Interface edits in a minibinder against a Streptomycetaceae NAD(P)H-binding protein

Target sequence: MRLLELTPLLRGPQPGGAIIDTRPWNSADAVRSAAAERGHRLTRLEPGPAAAGPVTDALAGADGVVIAPQSTPQPDTATAGRDLAAALLPLIQAAAPTAHIVLVSHFLVGHGRNHPNGKPGTWALRDFEHALRAGASGWTILRPTWLSQDPPGSYAVRLSQDPLADGLVTSSDIAAVVLTALESPHTARGLTAAIHNVPVTQPVADTGGFFAGLLPDAEFAGAR

Starting binder: SYLEERKPRIGIFAVTDEKAEEIEERLDDIPEILDEIEVEEPIITRKTKEKILEKAEEKFESGEKVSKDEDYKAVVVKVNGKNFLVVVA

Folding the sequences together gives this model.
């Protein structure tokens, strides 16, 4: 597949490093590595005010898009999530209207202000999620839990729609779920879920099974 | 009991040695501290997280250097040479 990974700057639940730190708080390098192993062509771009042309050019012929925000030390404005969505989502709709969009969000968005680690950055991600749900593109919203230093394959991966989901997840397991949603968008369309590892020795679910039994957001009665 | 049926929200923050000492003297001021200092999401193993929570529970049970606020419990623990602020709300 031809995939585009967009890594916009948006302050996450924790302060990021310097702006030159290319590590998204949610594992952008793992997505690129996994895409190459799966035989996909992935282009990675950091969108900014001057990047609209390059983003539009890269969207031409894209089969799928992953949006994986990077951490920044600078505080978000009160409208940062909405402003970012207004800048990016129309470009995707115009240049790649059939491309499925996977957002790598964060599990603290589901917890909101009630979690001690909750920060203003989680509100910017929440605003971005709302704009994505309201748009015309096919989408999946993934909310990884805490990044784990456990070796890849140590534990199984699960998705949860519990708004109070919490746990650990390796970057390789996040990447596997992201790419599965892009490869099989009908299984993951229109839903939000947290990603976490479980403490069992069978580390990988069937790639078609990650999203089994989950409800689309339109059918989910609980808070998002 | 009713409380046993509920999962508390547990915040974990990686903090520097210098900040850990300041935080331990101000455990009743955690909301102000979290606005004042840069804290990071910990990138840890599952075993390290279990050890952090085990040590936090030991301090909560002993009462040594724990917060006295009614809205949360907070402690600083040291695991593998690194300091973590644990906040239970």
């Amino acid at each position: 597949m031809r995939l585009l990974e967009l890594t916009p700057l948006l302050r996450g639940p924790q302060p990021g490093g310097a702006i030159i730190d290319t590590r998204p708080w949610n594992s952008a390098d793992a997505v690129r590595s996994a895409a190459a192993e799966r035989g996909h062509r992935l282009t990675r771009l950091e969108p900014g005010p001057a990047a609209a042309g390059p983003v539009t050019d890269a969207l031409a012929g894209a089969d799928g898009v992953v949006i994986a925000p990077q951490s920044t030390p600078q505080p978000d404005t009160a409208t940062a999530g909405r402003d970012l969505a207004a800048a990016l989502l129309p470009l995707i709709q115009a240049a790649a209207p059939t491309a499925h969009i996977v957002l790598v969000s964060h599990f603290l968005v589901g917890h909101g202000r009630n979690h001690p680690n909750g920060k203003p950055g989680t509100w910017a991600l929440r605003d971005f999620e709302h704009a994505l749900r309201a748009g015309a593109s096919g989408w999946t919203i993934l909310r990884p839990t805490w990044l784990s230093q456990d070796p890849p394959g140590s534990y199984a991966v699960r998705l949860s729609q519990d708004p109070l989901a919490d746990g650990l997840v390796t970057s390789s397991d996040i990447a596997a779920v992201v790419l599965t949603a892009l490869e099989s968008p009908h299984t993951a369309r229109g839903l939000t879920a947290a990603i976490h590892n479980v403490p069992v020795t069978q580390p990988v679910a069937d790639t078609g099974g990650f999203f089994a039994g989950l409800l689309p957001d339109a059918e989910f009665a609980g808070a998002r | 009991s009713y409380l046993e049926e509920r999962k508390p929200r547990i915040g974990i923050f990686a903090v520097t040695d210098e900040k850990a000492e300041e935080i331990e003297e101000r455990l009743d001021d955690i909301p102000e501290i979290l606005d004042e200092i840069e804290v990071e999401e910990p990138i840890i193993t599952r075993k390290t997280k279990e050890k952090i929570l085990e040590k936090a529970e030991e301090k909560f049970e002993s009462g040594e250097k724990v917060s006295k606020d009614e809205d949360y419990k907070a402690v600083v623990v040291k695991v593998n040479g690194k300091n973590f602020l644990v906040v239970v709300a």

All structures and binding effects here came from computation rather than measurement.

1. Phe13→Ser/Leu34→Trp/Glu41→Leu changed binder residues that touched target Pro116 and Asn117, Lys119, and His106 and Trp146, respectively. The variant was predicted to bind as well as the starting reference. Ser13 hydrogen-bonded to target Asn117, and Trp34 and Leu41 spread over more surface, perhaps offsetting lost hydrogen bonds to target His106 and His115.

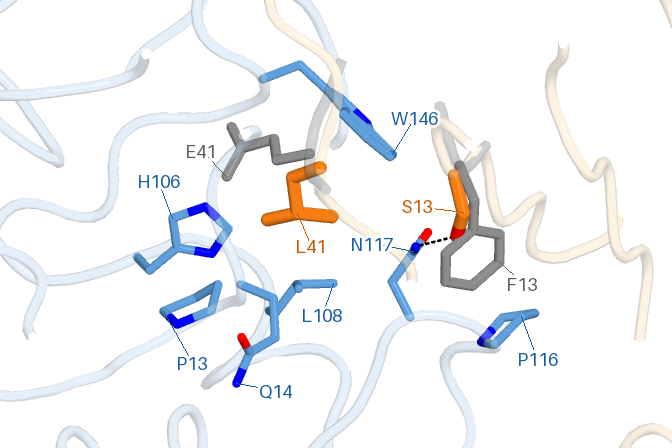
Glu41→Leu and Phe13→Ser near target Asn117 and Trp146, with old side chains gray, new ones orange and target residues blue. Here and below, any dashes link polar atoms that lie close in one sampled model; some don't hold up in repeat predictions, and the text doesn't count them.

2. Glu38→Val replaced a binder loop residue with no lasting target contact. It left the modelled binder about as sticky as the reference. Valine only grazed target Gly17, probably burying too little surface to matter.

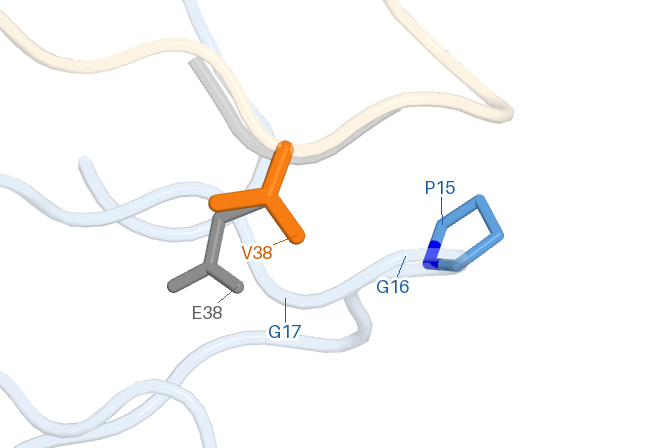
Glu38→Val beside target Pro15, Gly16 and Gly17.

3. Glu38→Gln/Ile43→Val/Ile44→Val altered the same loop, where Ile43 lay against target Leu147 and Gln149, and Ile44 paired backbones with Gln149. Predicted grip was about the same. The valines preserved those contacts, and Gln38 reached target Ala18. Backbone pairing plausibly tolerated the smaller branched side chains.

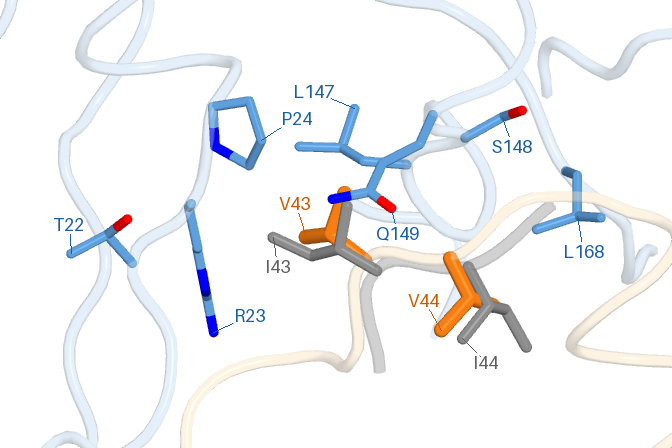
Ile43→Val and Ile44→Val near target Leu147 and Gln149.

4. Glu40→Ser/Glu41→Lys/Ile43→Leu changed a non-contacting loop residue and the binder's contacts with target His106, Trp146, Leu147 and Gln149. Computed affinity fell far below the reference. No reliable binding position emerged, so contacts could not explain the loss.

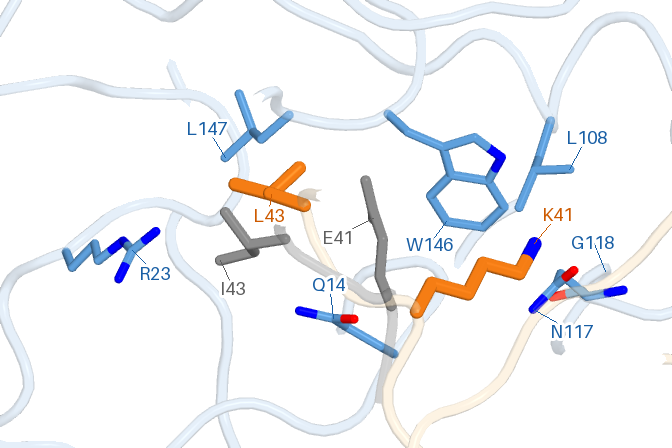
Glu41→Lys and Ile43→Leu laid onto the reference pose, near target Trp146 and Leu147.

5. Arg46→His edited the binder's third helix. Arginine lay against target Tyr155, Leu168 and Pro199 and hydrogen-bonded to the Asn197 backbone, while its own backbone bonded to Asp150. Binding was predicted to be tighter, and this variant became the reference. Histidine kept the Asp150 backbone bond, added a side-chain bond to it, and nestled against target Tyr155, Leu168 and Asn197. A compact ring able to donate a hydrogen bond apparently suited this partly acidic, partly hydrophobic site.

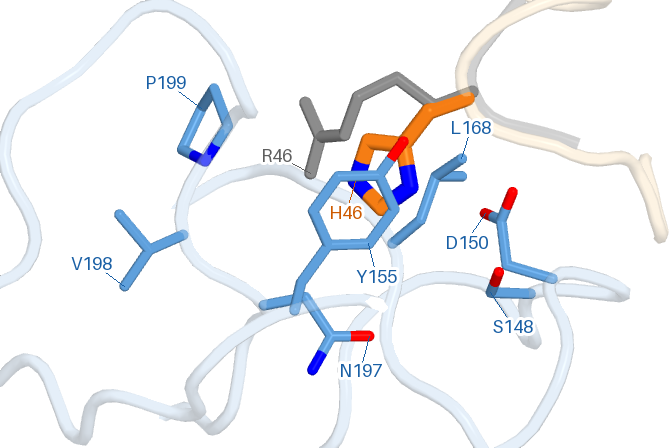
Arg46→His among target Asp150, Tyr155, Leu168 and Asn197.

6. Arg9→Phe/Leu34→Phe/Glu41→Lys replaced binder residues that met target Asn114 and His115, skimmed Pro116, and touched Trp146, respectively. Predicted affinity was greatly reduced. Both phenylalanines contacted target Pro116 and Lys41 reached target Asp21, but binder Ile12 lost its backbone bond to Asn117. The added aromatic contact may have disturbed the first strand.

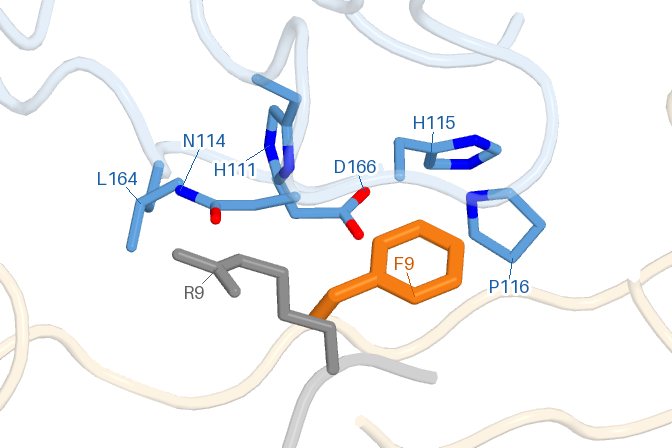
Arg9→Phe near target Asn114, His115 and Pro116.

7. Arg9→Lys/Glu41→Ser/Val87→Glu changed the binder's contacts with target Asn114 and His115, Trp146, and Pro116, respectively. The variant was a far weaker binder in prediction and had no dependable pose. Placing a charge against the nonpolar proline ring might have been costly, though that edit was not isolated.

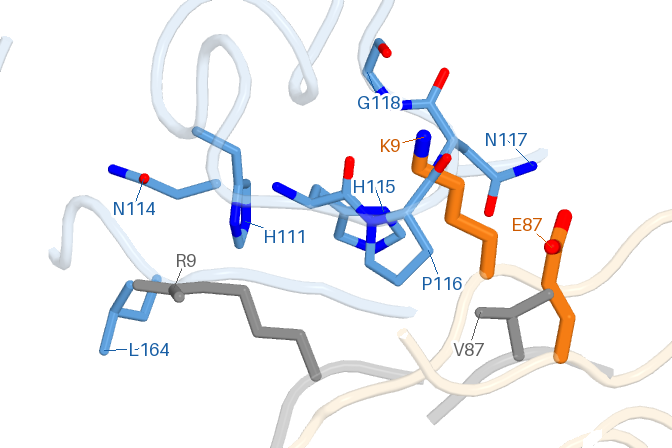
Arg9→Lys and Val87→Glu laid onto the reference pose, near target His115 and Pro116.

8. Tyr2→Trp/Pro42→Tyr/His46→Arg changed a non-contacting binder residue, the proline against target Trp146, and the histidine bonded to target Asp150. The modelled binder became less sticky. It shifted, neither new aromatic held a contact, and Arg46 lacked the side-chain bond to Asp150. Losses at both 42 and 46 could have contributed.

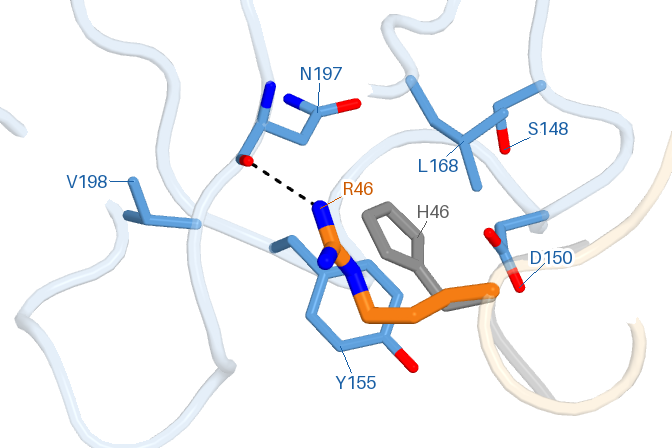
His46→Arg near target Asp150, Tyr155 and Asn197.

9. Asp35→Asn/Glu38→Arg/His46→Asn replaced the binder's salt bridge to target Lys119, a faint contact with Ile19, and the ring beside Asp150. Predicted grip was much worse. In a shifted pose, Asn35 lost contact, Arg38 reached target Gln74, and Asn46 kept only its backbone bond to Asp150. Asparagine probably could not fill the ring's space.

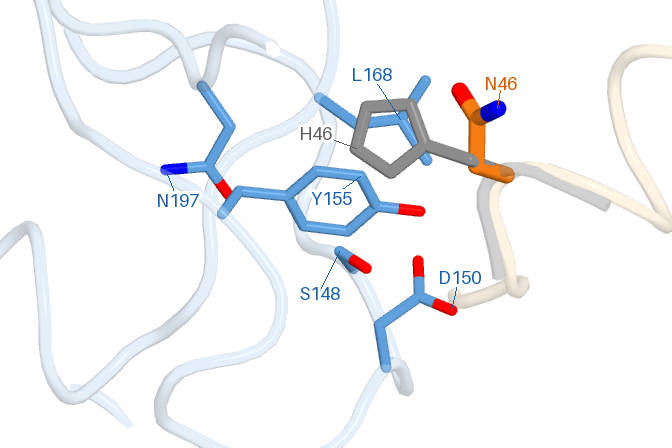
His46→Asn near target Asp150, Tyr155 and Leu168.

10. Ile12→Leu/Glu38→Gln/Glu41→Asp edited a binder strand residue backbone-bonded to target Asn117, and loop residues brushing Ile19 and touching Trp146. Computed affinity rose, making this the new reference. Leu12 and Asp41 kept their predecessors' contacts, while Gln38 made no lasting one. The contacts did not explain the gain or single out an edit.

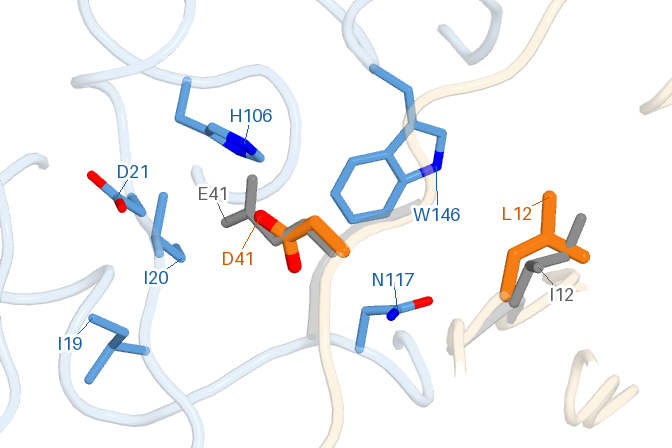
Glu41→Asp and Ile12→Leu near target Asp21, Asn117 and Trp146.

11. Ile10→Tyr/Leu12→Phe/Asp41→Asn changed the binder residues backbone-bonded to target His115 and Asn117, and the aspartate against Trp146. Binding was predicted to be far looser. The pose moved, with both aromatics meeting target Trp146 and Asn41 leaving it. The bulkier strand may have displaced the loop.

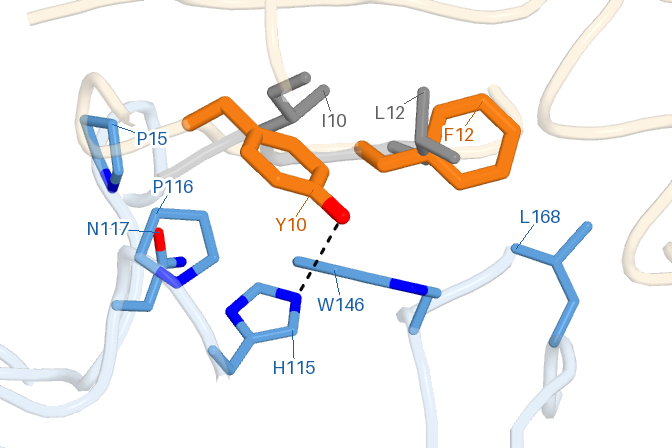
Ile10→Tyr and Leu12→Phe near target His115, Asn117 and Trp146, with the old binder laid onto the new pose.

12. Ile43→Val shortened a binder side chain touching target Pro24, Leu147 and Gln149. Predicted affinity was essentially unchanged, and the reference stayed. Valine lost only Pro24, suggesting that this contact was dispensable.

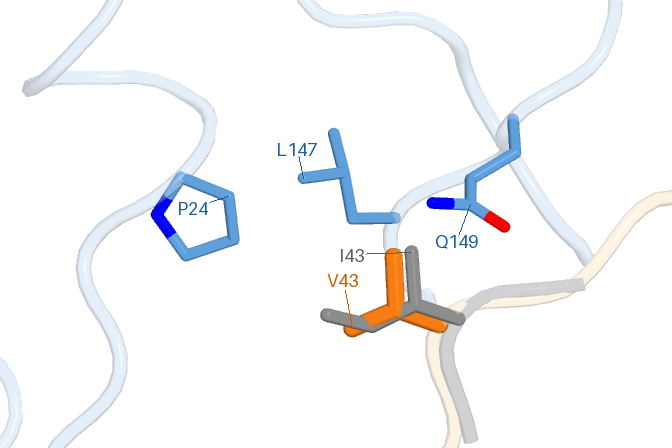
Ile43→Val beside target Pro24, Leu147 and Gln149.

13. Leu12→Ile/Asp41→Glu/His46→Arg restored the binder's starting residues at positions contacting target Asn117, Trp146 and Asp150. The variant was computed to be a much weaker binder. Arg46 lacked histidine's side-chain bond to Asp150, and the longer Glu41 brought its charge close to target Asp21. That repulsion may have compounded the lost bond.

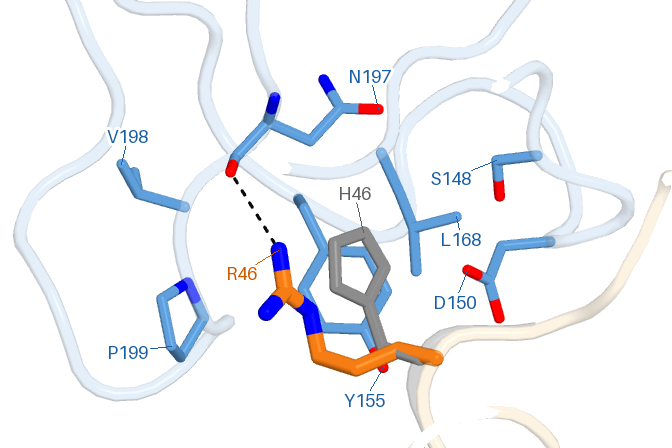
His46→Arg among target Asp150, Tyr155, Leu168 and Pro199.

14. Gly11→Glu/Asp35→Asn/Asp41→Glu altered the binder's light contacts with target His115 to Asn117 and with Pro15 and Gly16, plus its contact with Trp146. The binder became far less sticky in the model. Glu11 formed a salt bridge with target Lys119, but the pose shifted, separating binder Leu12 from Asn117 and binder Val87 from Pro116. A side chain at 11 may have crowded the strand.

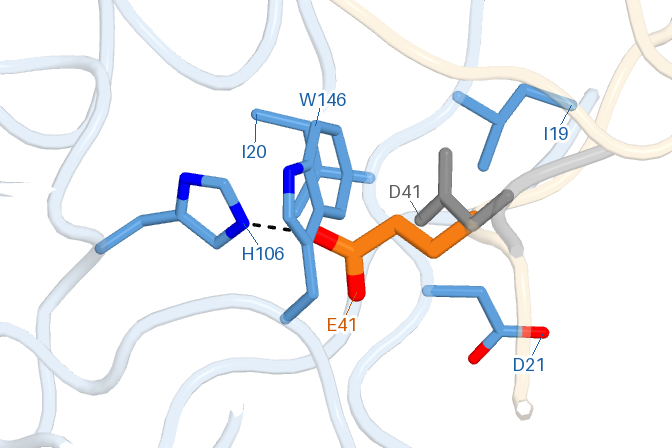
Asp41→Glu near target Ile20, His106 and Trp146.

15. Phe13→Ile/Leu34→Ala/Ala89→Met changed a binder ring resting on target Asn117 and residues skimming Pro116. Predicted grip was worse. Met89 settled against Pro116, but Ile13 only brushed Asn117 and Ala34 lost contact. The methionine apparently did not compensate.

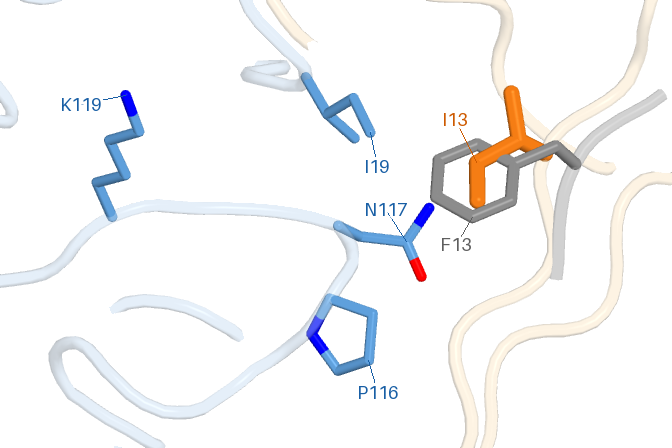
Phe13→Ile near target Pro116 and Asn117.

16. Arg9→Glu/His46→Tyr/Lys49→Asp replaced binder residues hydrogen-bonded to target His111 and Asp150, and a lysine lying against Leu168. Computed affinity dropped sharply, and no trustworthy pose was found. An acid near target Asp166 or an oversized ring at 46 could have been responsible, but neither was isolated.

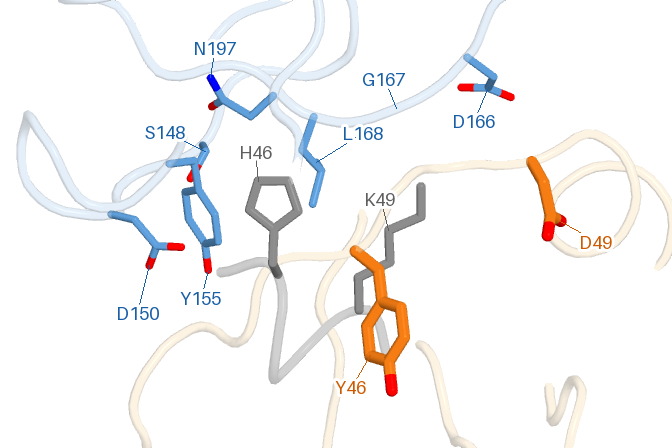
His46→Tyr and Lys49→Asp laid onto the reference pose, near target Asp150, Asp166 and Leu168.

17. Thr45→Ala trimmed a binder loop residue resting against target Gln149 and Asp150. Binding was predicted to be looser than the reference. Alanine made only glancing contacts, and binder His46 lost its side-chain bond to Asp150 while gaining one to Asn197. Threonine probably both filled space and helped orient the histidine.

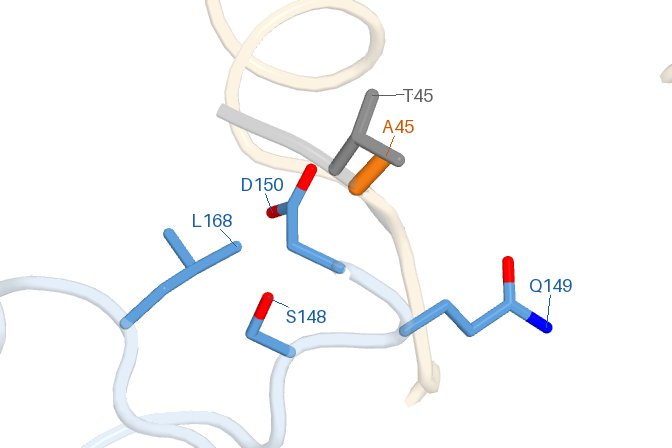
Thr45→Ala beside target Gln149 and Asp150.

18. Pro42→Tyr/His46→Arg/Glu58→Asp changed the binder's contacts with target Trp146 and Asp150, plus a non-contacting helix residue. Predicted affinity was greatly reduced. The pose shifted, Tyr42 paired backbones with target Ile19, and neither it nor binder Asp41 held Trp146. Arg46 again lacked the side-chain bond to Asp150, so both sites probably suffered.

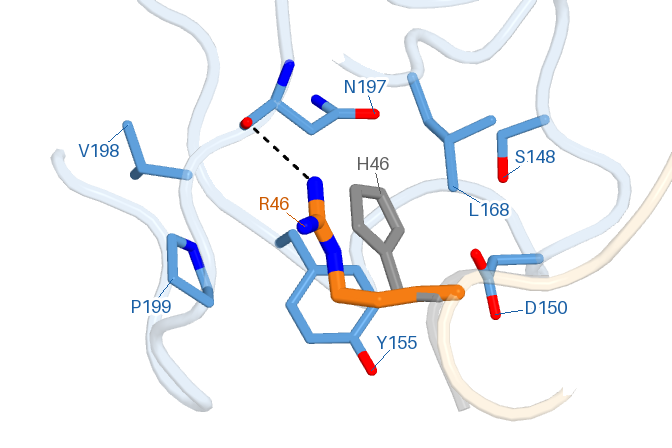
His46→Arg near target Asp150, Tyr155, Asn197 and Pro199.

The best design was variant 10, carrying Ile12→Leu/Glu38→Gln/Glu41→Asp/Arg46→His. It was predicted to bind far better than the start, with a confidently modelled interface.

Final binder: SYLEERKPRIGLFAVTDEKAEEIEERLDDIPEILDEIQVEDPIITHKTKEKILEKAEEKFESGEKVSKDEDYKAVVVKVNGKNFLVVVA

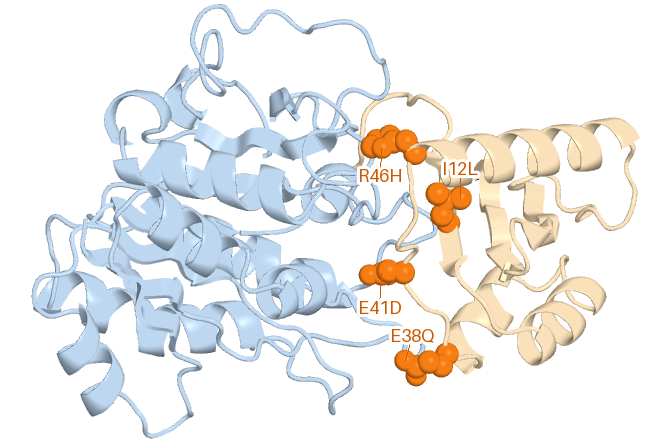
The final complex, with the target pale blue, the binder pale orange and side chains differing from the start as orange spheres.

The predictions favored histidine at binder position 46, bonded to target Asp150 and seated against Tyr155 and Leu168, with threonine beside it at 45. These were the only positions where a lone edit changed the outcome. The preceding binder loop did best with Asp41 and Pro42 against target Trp146, and accepted isoleucine or valine at 43 and 44 along target Gln149. Position 38 tolerated several side chains.

In the binder's first strand, the favored arrangement kept Arg9 at target His111, glycine at 11, backbone bonds from Ile10 and Leu12 to target His115 and Asn117, and Phe13 against Asn117. Binder Val87 and Lys49 covered target Pro116 and Leu168, respectively. Evidence from combined edits was less certain, but argued against aromatics at 9, 10, 12 and 42, lysine at 41, and acids at 11, 49 and 87. New contacts did not improve predicted binding when they came with a shifted pose.